User: The target is a DUF1642 domain-containing protein from Lactobacillaceae.

Target sequence: MKIDEFIEKVSWNDRMEAERVGSSMIAIYDDSEHEIIGIPCNATNLLEITFLDDYSIYSFGKQSREYLSALIEEFLHTPVKERSSEKKYRLRWLKDKDNGYEVYVGIKNKTGCWCFDYDADCKTIFNKRDLELLKKWNPELASAIDVMKEPVEE

Starting minibinder: SSEKARAHRILRRIVKREYGLQDAPYEQMKAVMDAVLKAIDTPEGVEAYAKKHGISASVVRIVLFN

A model of the two together, with the target as the first chain:
């Protein structure tokens, strides 16, 4: 089971929500948005899981706990190398060779407008499907997007 | 939870209601969700879907661009 698939399957249940936190952790929230469980993305056993202060033996309700427990077990038994998400990209706008800094372009979800990585709420990390969508929405920019595209290293 | 997580929850609830998927298996819901997102994957489709369901277009964009 991939990390994104695990997150999506957990979040399908109305009693819980999962999301990736940074590059290394998965957080699981209850229906009151309390973080209950922390799972390292590279965890291989139950002892690597953190049960946070709001966790109790009654968290989520019994049926949802059994559902979550089965998903966690499947995730922990998945080899870490098989868990990786699809390849991600950035769109390079500027590379300053003299000062060693870079500017990336992205989109704002609030407005759909182009933005730079130093702007607040600018989405700058894209998978292959996102890039094809950007080209579909902006066909005049398709070749420019291909030139600016570069892989994100993990 | 994040704005991203809330947007996905909102859109899941709308799609579940629209297609009667409250008790559907994950794979069926995923297939329907992917089909819905494919059908509205233009700027005009995003705005029309958001207006139809009384939600912010940003919710639809967040889910579409994951």

Model: Every structure and every shift in binding described here is a prediction, not a measurement.

User: Do the binder edits p.Arg12Glu and p.Lys16Val improve or worsen binding?

Model: They greatly worsen predicted binding. In the starting binder's first helix, Arg12 and Lys16 lie against target Trp12 and form salt bridges with target Glu17 and Asp14, respectively. The variant cannot be placed reliably, perhaps because both positive charges facing these acids are gone.

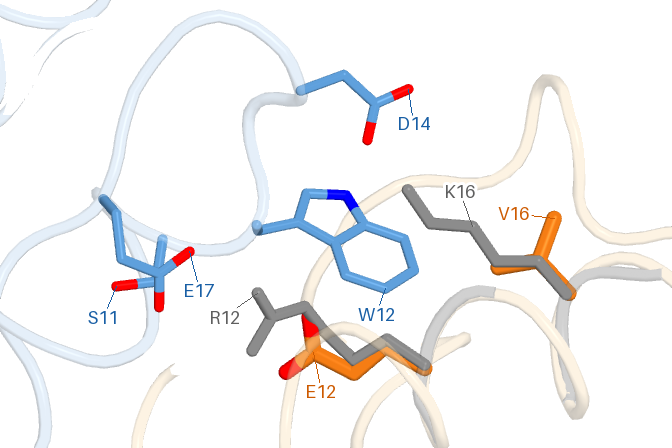
Edits p.Arg12Glu and p.Lys16Val overlaid on the earlier pose, old side chains gray and new orange, with target Ser11, Trp12, Asp14 and Glu17 blue. Throughout, dashed lines are the polar contacts of just the one model drawn; the description keeps to bonds found in a majority of the models.

User: How do p.Tyr26Phe and p.Thr42Ser affect the bound state?

Model: It is predicted to be destabilised. In helix 2, binder Phe26 still meets target Glu8, Lys9 and Trp12 but lacks tyrosine's hydrogen bond to Glu8. Binder loop position 42 only grazes the target either way, and binder Phe65 loses target Ile107. This trial cannot apportion the blame.

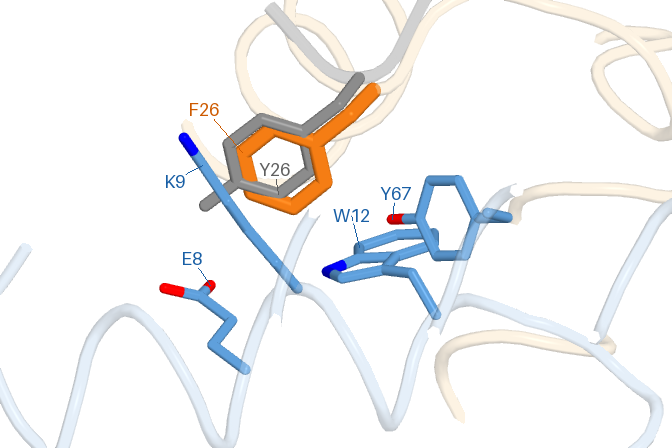
Edit p.Tyr26Phe with target Glu8, Lys9 and Trp12.

User: How would you describe the impact of p.Ser2Asn and p.Ala5Thr?

Model: Negligible, the prediction suggests. Binder position 2 gives up its hydrogen bonds to target Glu19, while Thr5 in helix 1 gains one, possibly compensating. Links to target Glu17 and Arg129 also lapse elsewhere. The starting design remains the parent.

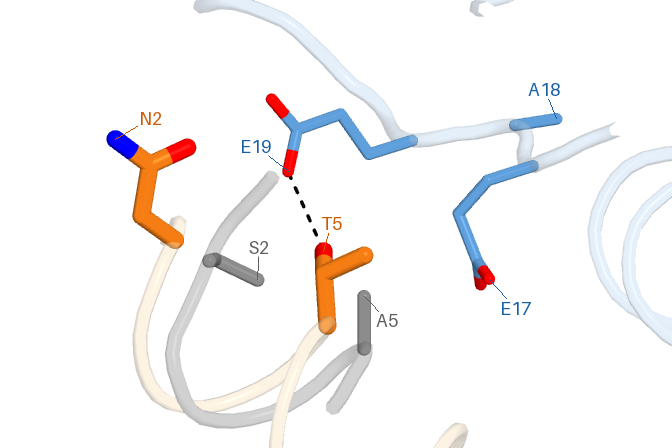
Edits p.Ser2Asn and p.Ala5Thr with target Glu17 and Glu19.

User: Tighter or looser binding after p.Ser1Arg and p.Thr42Ser?

Model: Tighter, as modelled, and both edits enter the parent. The binder's N-terminal serine hardly reaches the target, whereas arginine pairs with target Glu17 and Glu33 and rests against Tyr29. Binder Ser42 merely brushes target Trp137. The salt bridges are the likelier cause, though neither edit is isolated.

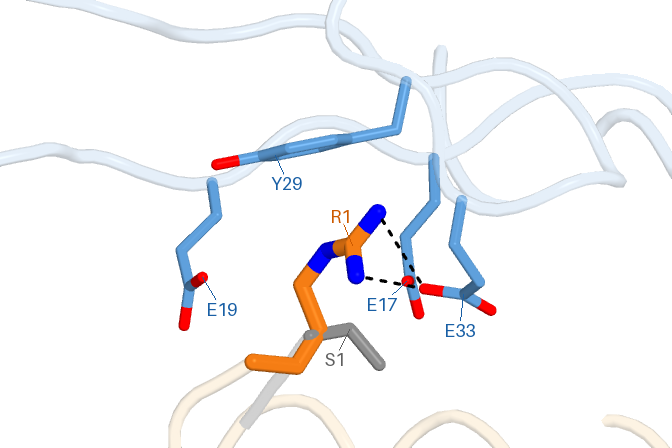
Edit p.Ser1Arg with target Glu17, Tyr29 and Glu33.

User: Suppose p.Met33Ser and p.Val60Ile are introduced. What happens to binding?

Model: It is expected to improve, and both are carried forward. Binder position 33, in helix 2, touches target Trp12 before and after, while position 60, in helix 4, has no lasting target contact. The contacts do not explain the gain.

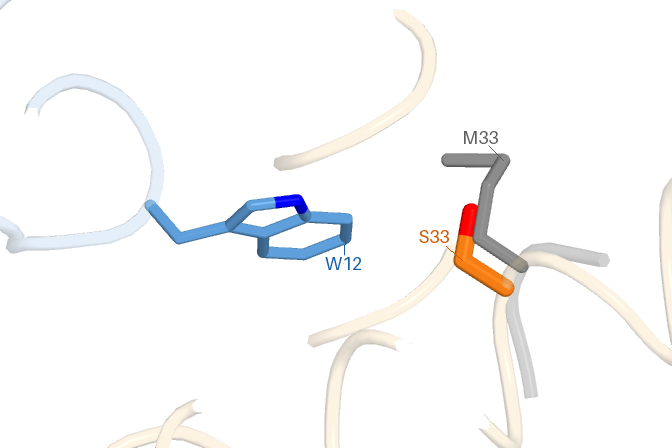
Edit p.Met33Ser with target Trp12.

User: Do p.Lys16Arg and p.Tyr26Arg compromise binding relative to the parent?

Model: Yes, severely, by prediction. Binder Lys16 and Tyr26 both lean on target Trp12 in the parent, and no dependable complex emerges for the variant. Arginine may fit poorly around that ring at either position.

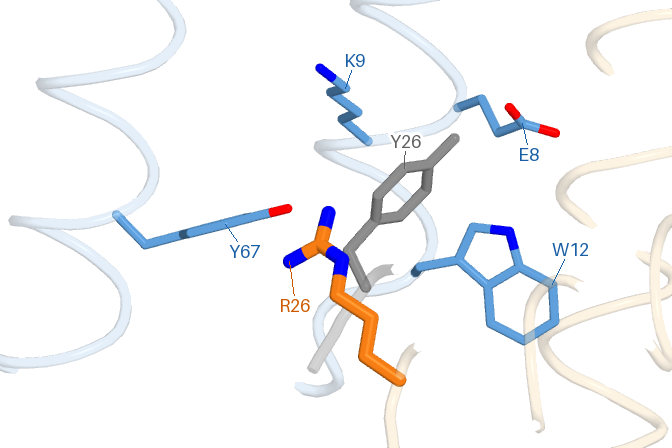
Edit p.Tyr26Arg overlaid on the earlier pose, with target Glu8, Lys9 and Trp12.

User: Can you tell me whether p.Arg61Met and p.Phe65Arg improve or worsen binding?

Model: They worsen computed binding sharply. Binder Arg61, in helix 4, hydrogen-bonds to the backbone of target Asn109 and Lys110. Binder Phe65, in the terminal loop, nestles among target Ile107, Leu133, Leu134 and Trp137. The variant's placement is uncertain, but methionine cannot donate those bonds, and a charge probably suits that hydrophobic pocket badly.

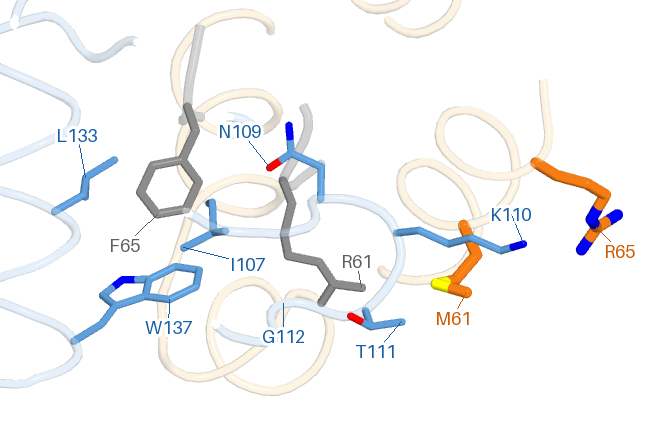
Edits p.Arg61Met and p.Phe65Arg overlaid on the earlier pose, with target Asn109, Lys110, Leu133 and Trp137.

User: How would you characterise the impact of p.Asp41Trp on the bound state?

Model: The modelled complex is destabilised. This binder loop position keeps its contacts with target Leu133 and Lys136 and its backbone hydrogen bond to Trp137, but loses the salt bridge to Lys136. Bulk apparently cannot replace the charge.

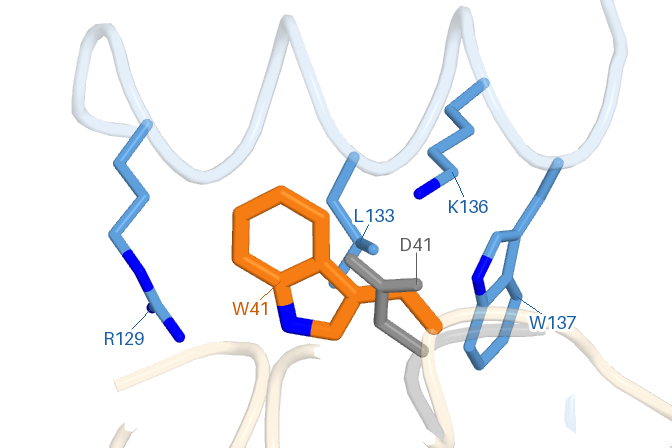
Edit p.Asp41Trp with target Leu133, Lys136 and Trp137.

User: What is the impact of p.Phe65Val on binding?

Model: Strongly negative, according to the prediction, with no trustworthy bound arrangement. Valine is still hydrophobic, but probably too short to fill the space phenylalanine occupies between target Ile107, Leu134 and Trp137.

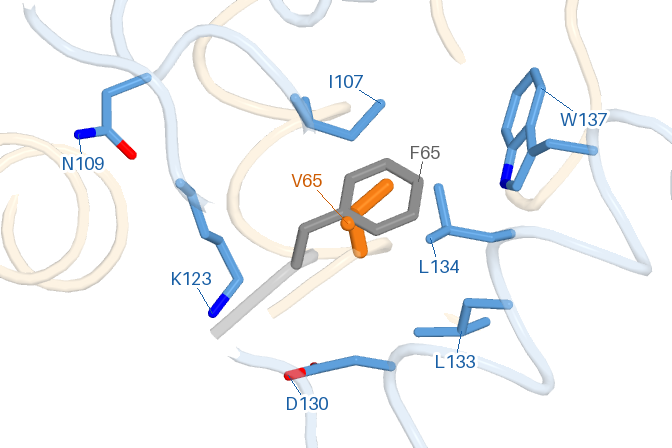
Edit p.Phe65Val with target Ile107, Leu133, Leu134 and Trp137.

User: Tighter or looser after p.Ser58Met and p.Leu64Gly?

Model: Far looser, as computed. In the parent's helix 4, Ser58 touches target Lys110 and Leu64 covers target Trp137. The variant finds no convincing fit. Glycine removes a hydrophobic side chain and may loosen the helix, though methionine could also contribute.

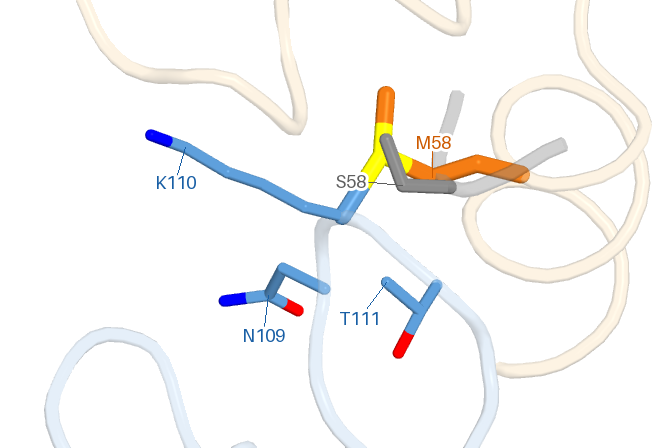
Edit p.Ser58Met with target Asn109, Lys110 and Thr111.

User: Suppose the binder carries p.Asp23Gly. What happens?

Model: Predicted binding improves, making this the new parent. Binder Asp23, in the loop after helix 1, has no stable target partner, whereas Gly23 hydrogen-bonds through its backbone to target Asp14. Glycine's flexibility may allow that approach, and removing an acid may ease repulsion. The gain comes despite binder Arg1 losing some packing against target Glu17.

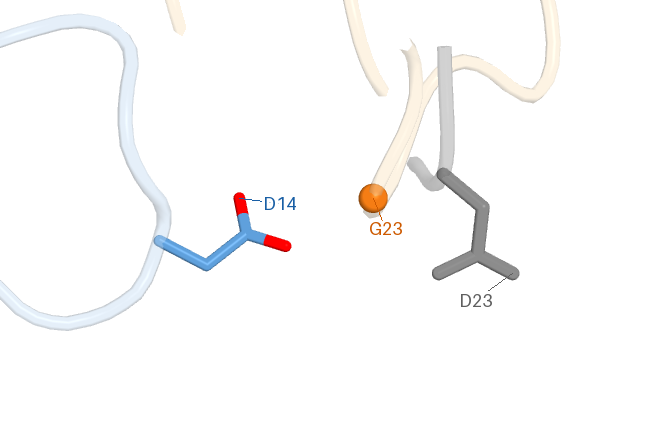
Edit p.Asp23Gly with target Asp14.

User: Does p.Tyr26Phe alone compromise binding?

Model: No, it roughly matches the parent in the prediction, and is not kept. The hydrogen bond to target Glu8 goes, but the ring stays against target Glu8, Lys9 and Trp12. The hydroxyl seems dispensable here, so the earlier loss with p.Thr42Ser may reflect that combination or that parent.

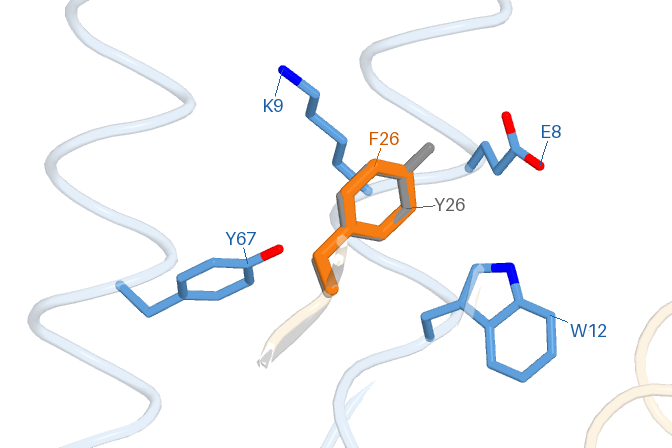
Edit p.Tyr26Phe with target Glu8, Lys9 and Trp12.

User: Do p.Ser58Tyr and p.Phe65His improve or worsen binding?

Model: They worsen it greatly in the model. The binder shifts: Tyr58 leaves target Lys110 and skims Glu102, while binder His65 meets target Asp117 instead of the pocket. The salt bridge to target Lys136 also breaks. Histidine may be too polar for the pocket, but its effect is not isolated.

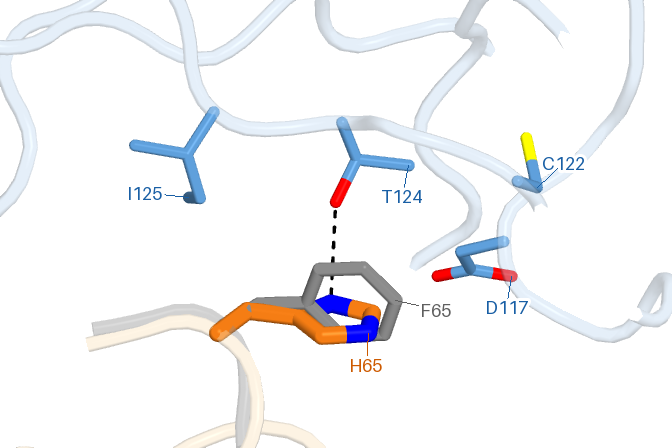
Edit p.Phe65His, with the old binder overlaid on the new pose, near target Asp117, Cys122 and Ile125.

User: What does p.Lys30Glu do to the bound state?

Model: It is predicted to be heavily destabilised. Binder Lys30, in helix 2, forms a salt bridge with target Glu8, and glutamate puts a like charge there instead. Repulsion plausibly explains why binder Tyr26 also loses Glu8. Binder Gly23 lets go of target Asp14 too.

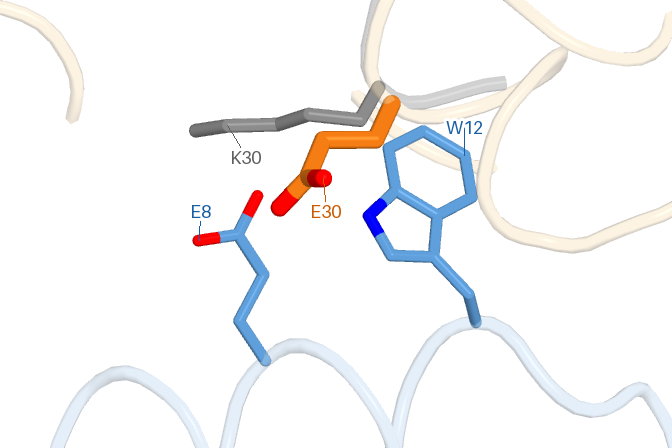
Edit p.Lys30Glu with target Glu8 and Trp12.

User: How would you describe the impact of p.Leu64Asp?

Model: Very negative, as predicted. Binder Leu64 lies against target Trp137 and hydrogen-bonds through its backbone to target Arg129. Aspartate holds neither contact, and binder Asp41 loses target Leu133 and Trp137. This position appears to need a hydrophobic side chain.

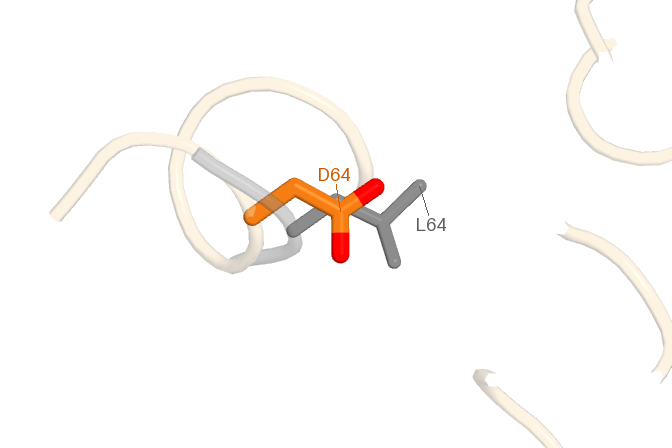
Edit p.Leu64Asp, with the old binder overlaid on the new pose.

User: Tighter or looser after p.Lys16Leu?

Model: Much looser, by prediction. Leucine still touches target Trp12 but loses lysine's hydrogen bond to that residue's backbone and its salt bridge to target Asp14. Binder Val15 and Gly23 lose their contacts with the same pair. The charged tip seems to be what matters.

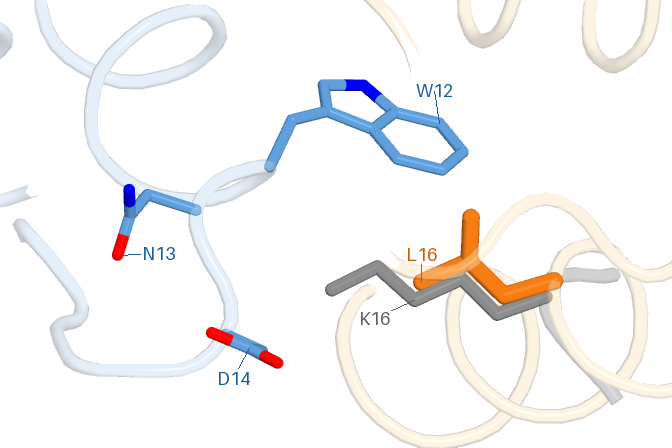
Edit p.Lys16Leu with target Trp12, Asn13 and Asp14.

User: Suppose p.Arg1Tyr and p.Phe65Tyr are introduced. What happens?

Model: Binding is expected to weaken greatly. Binder Tyr1 lies against target Glu17, Tyr29 and Glu33 without arginine's salt bridges. The binder moves, leaving its Tyr65 with no persistent contact. The pocket may not accept a hydroxyl, though either edit could be responsible.

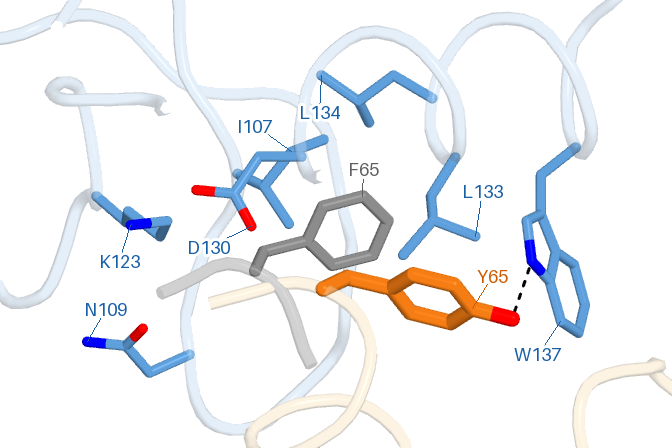
Edit p.Phe65Tyr with target Ile107, Leu133, Leu134 and Trp137.

User: Do p.Arg12Phe and p.Tyr26Asp compromise binding?

Model: Yes, predicted binding falls steeply, and no reliable complex forms. Phenylalanine cannot reproduce binder Arg12's bonds to target Glu17 and the backbone of Ser11, while binder Asp26 would replace a ring with an acid beside target Glu8. Both may hurt.

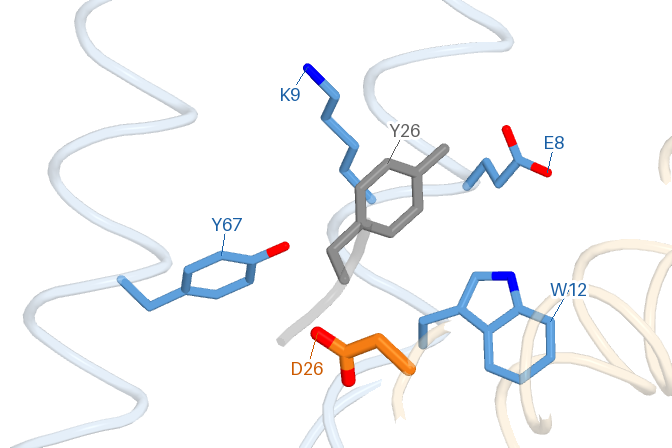
Edit p.Tyr26Asp overlaid on the earlier pose, with target Glu8, Lys9 and Trp12.

User: Do p.Lys16Gln and p.Tyr26Phe improve or worsen binding?

Model: They greatly worsen modelled binding. Both residues still touch target Trp12, but their polar bonds to target Glu8, Asp14 and the Trp12 backbone vanish. Since p.Tyr26Phe alone is neutral in this parent, losing the lysine is the probable cause.

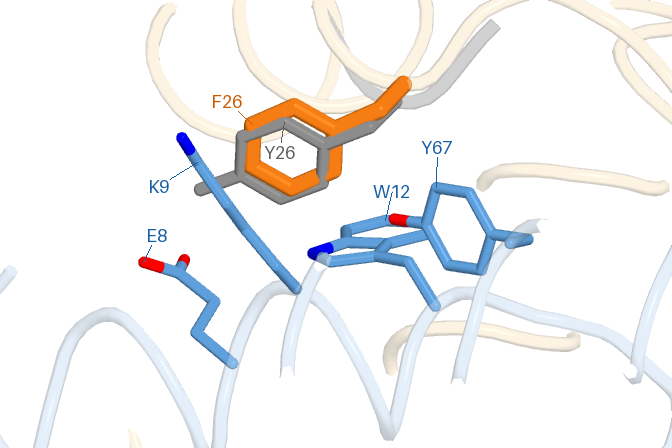
Edit p.Tyr26Phe with target Glu8, Lys9 and Trp12.

User: Which design is best overall?

Model: The one carrying p.Ser1Arg, p.Asp23Gly, p.Met33Ser, p.Thr42Ser and p.Val60Ile. It is predicted to bind far better than the start, with a confidently modelled interface.

Its sequence: RSEKARAHRILRRIVKREYGLQGAPYEQMKAVSDAVLKAIDSPEGVEAYAKKHGISASVIRIVLFN

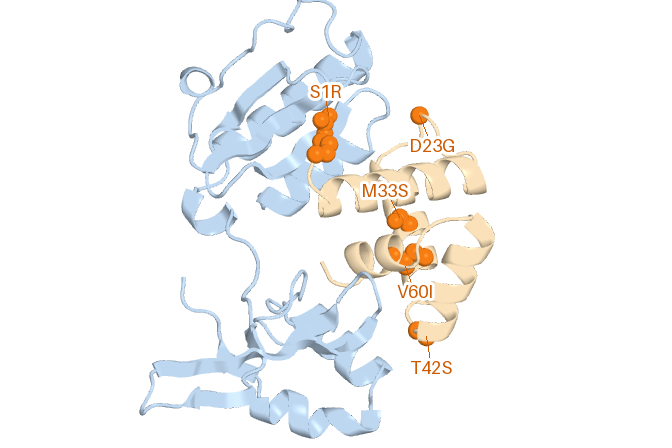
The final complex, target pale blue and binder pale orange, with side chains that differ from the start as orange spheres.

User: What does this target want from a binder?

Model: The predictions favor two gripping regions. Around target Trp12, they favor positive binder side chains facing target acids: Lys16 at Asp14, Lys30 at Glu8 and, on evidence from paired edits, Arg12 at Glu17 and Arg1 at Glu17 and Glu33. Binder position 26 suits an aromatic ring, and glycine at 23 adds a backbone bond to target Asp14.

Around target Trp137, they favor hydrophobic binder residues, Leu64 and Phe65, supported by Asp41 opposite target Lys136 and possibly by binder Arg61 against the target's loop backbone.

They disfavor neutralising binder Lys16, reversing the charge of Lys30, trading Asp41 for bulk or putting an acid at 64. Every variant that replaces Phe65 with something smaller or more polar is predicted to fare far worse.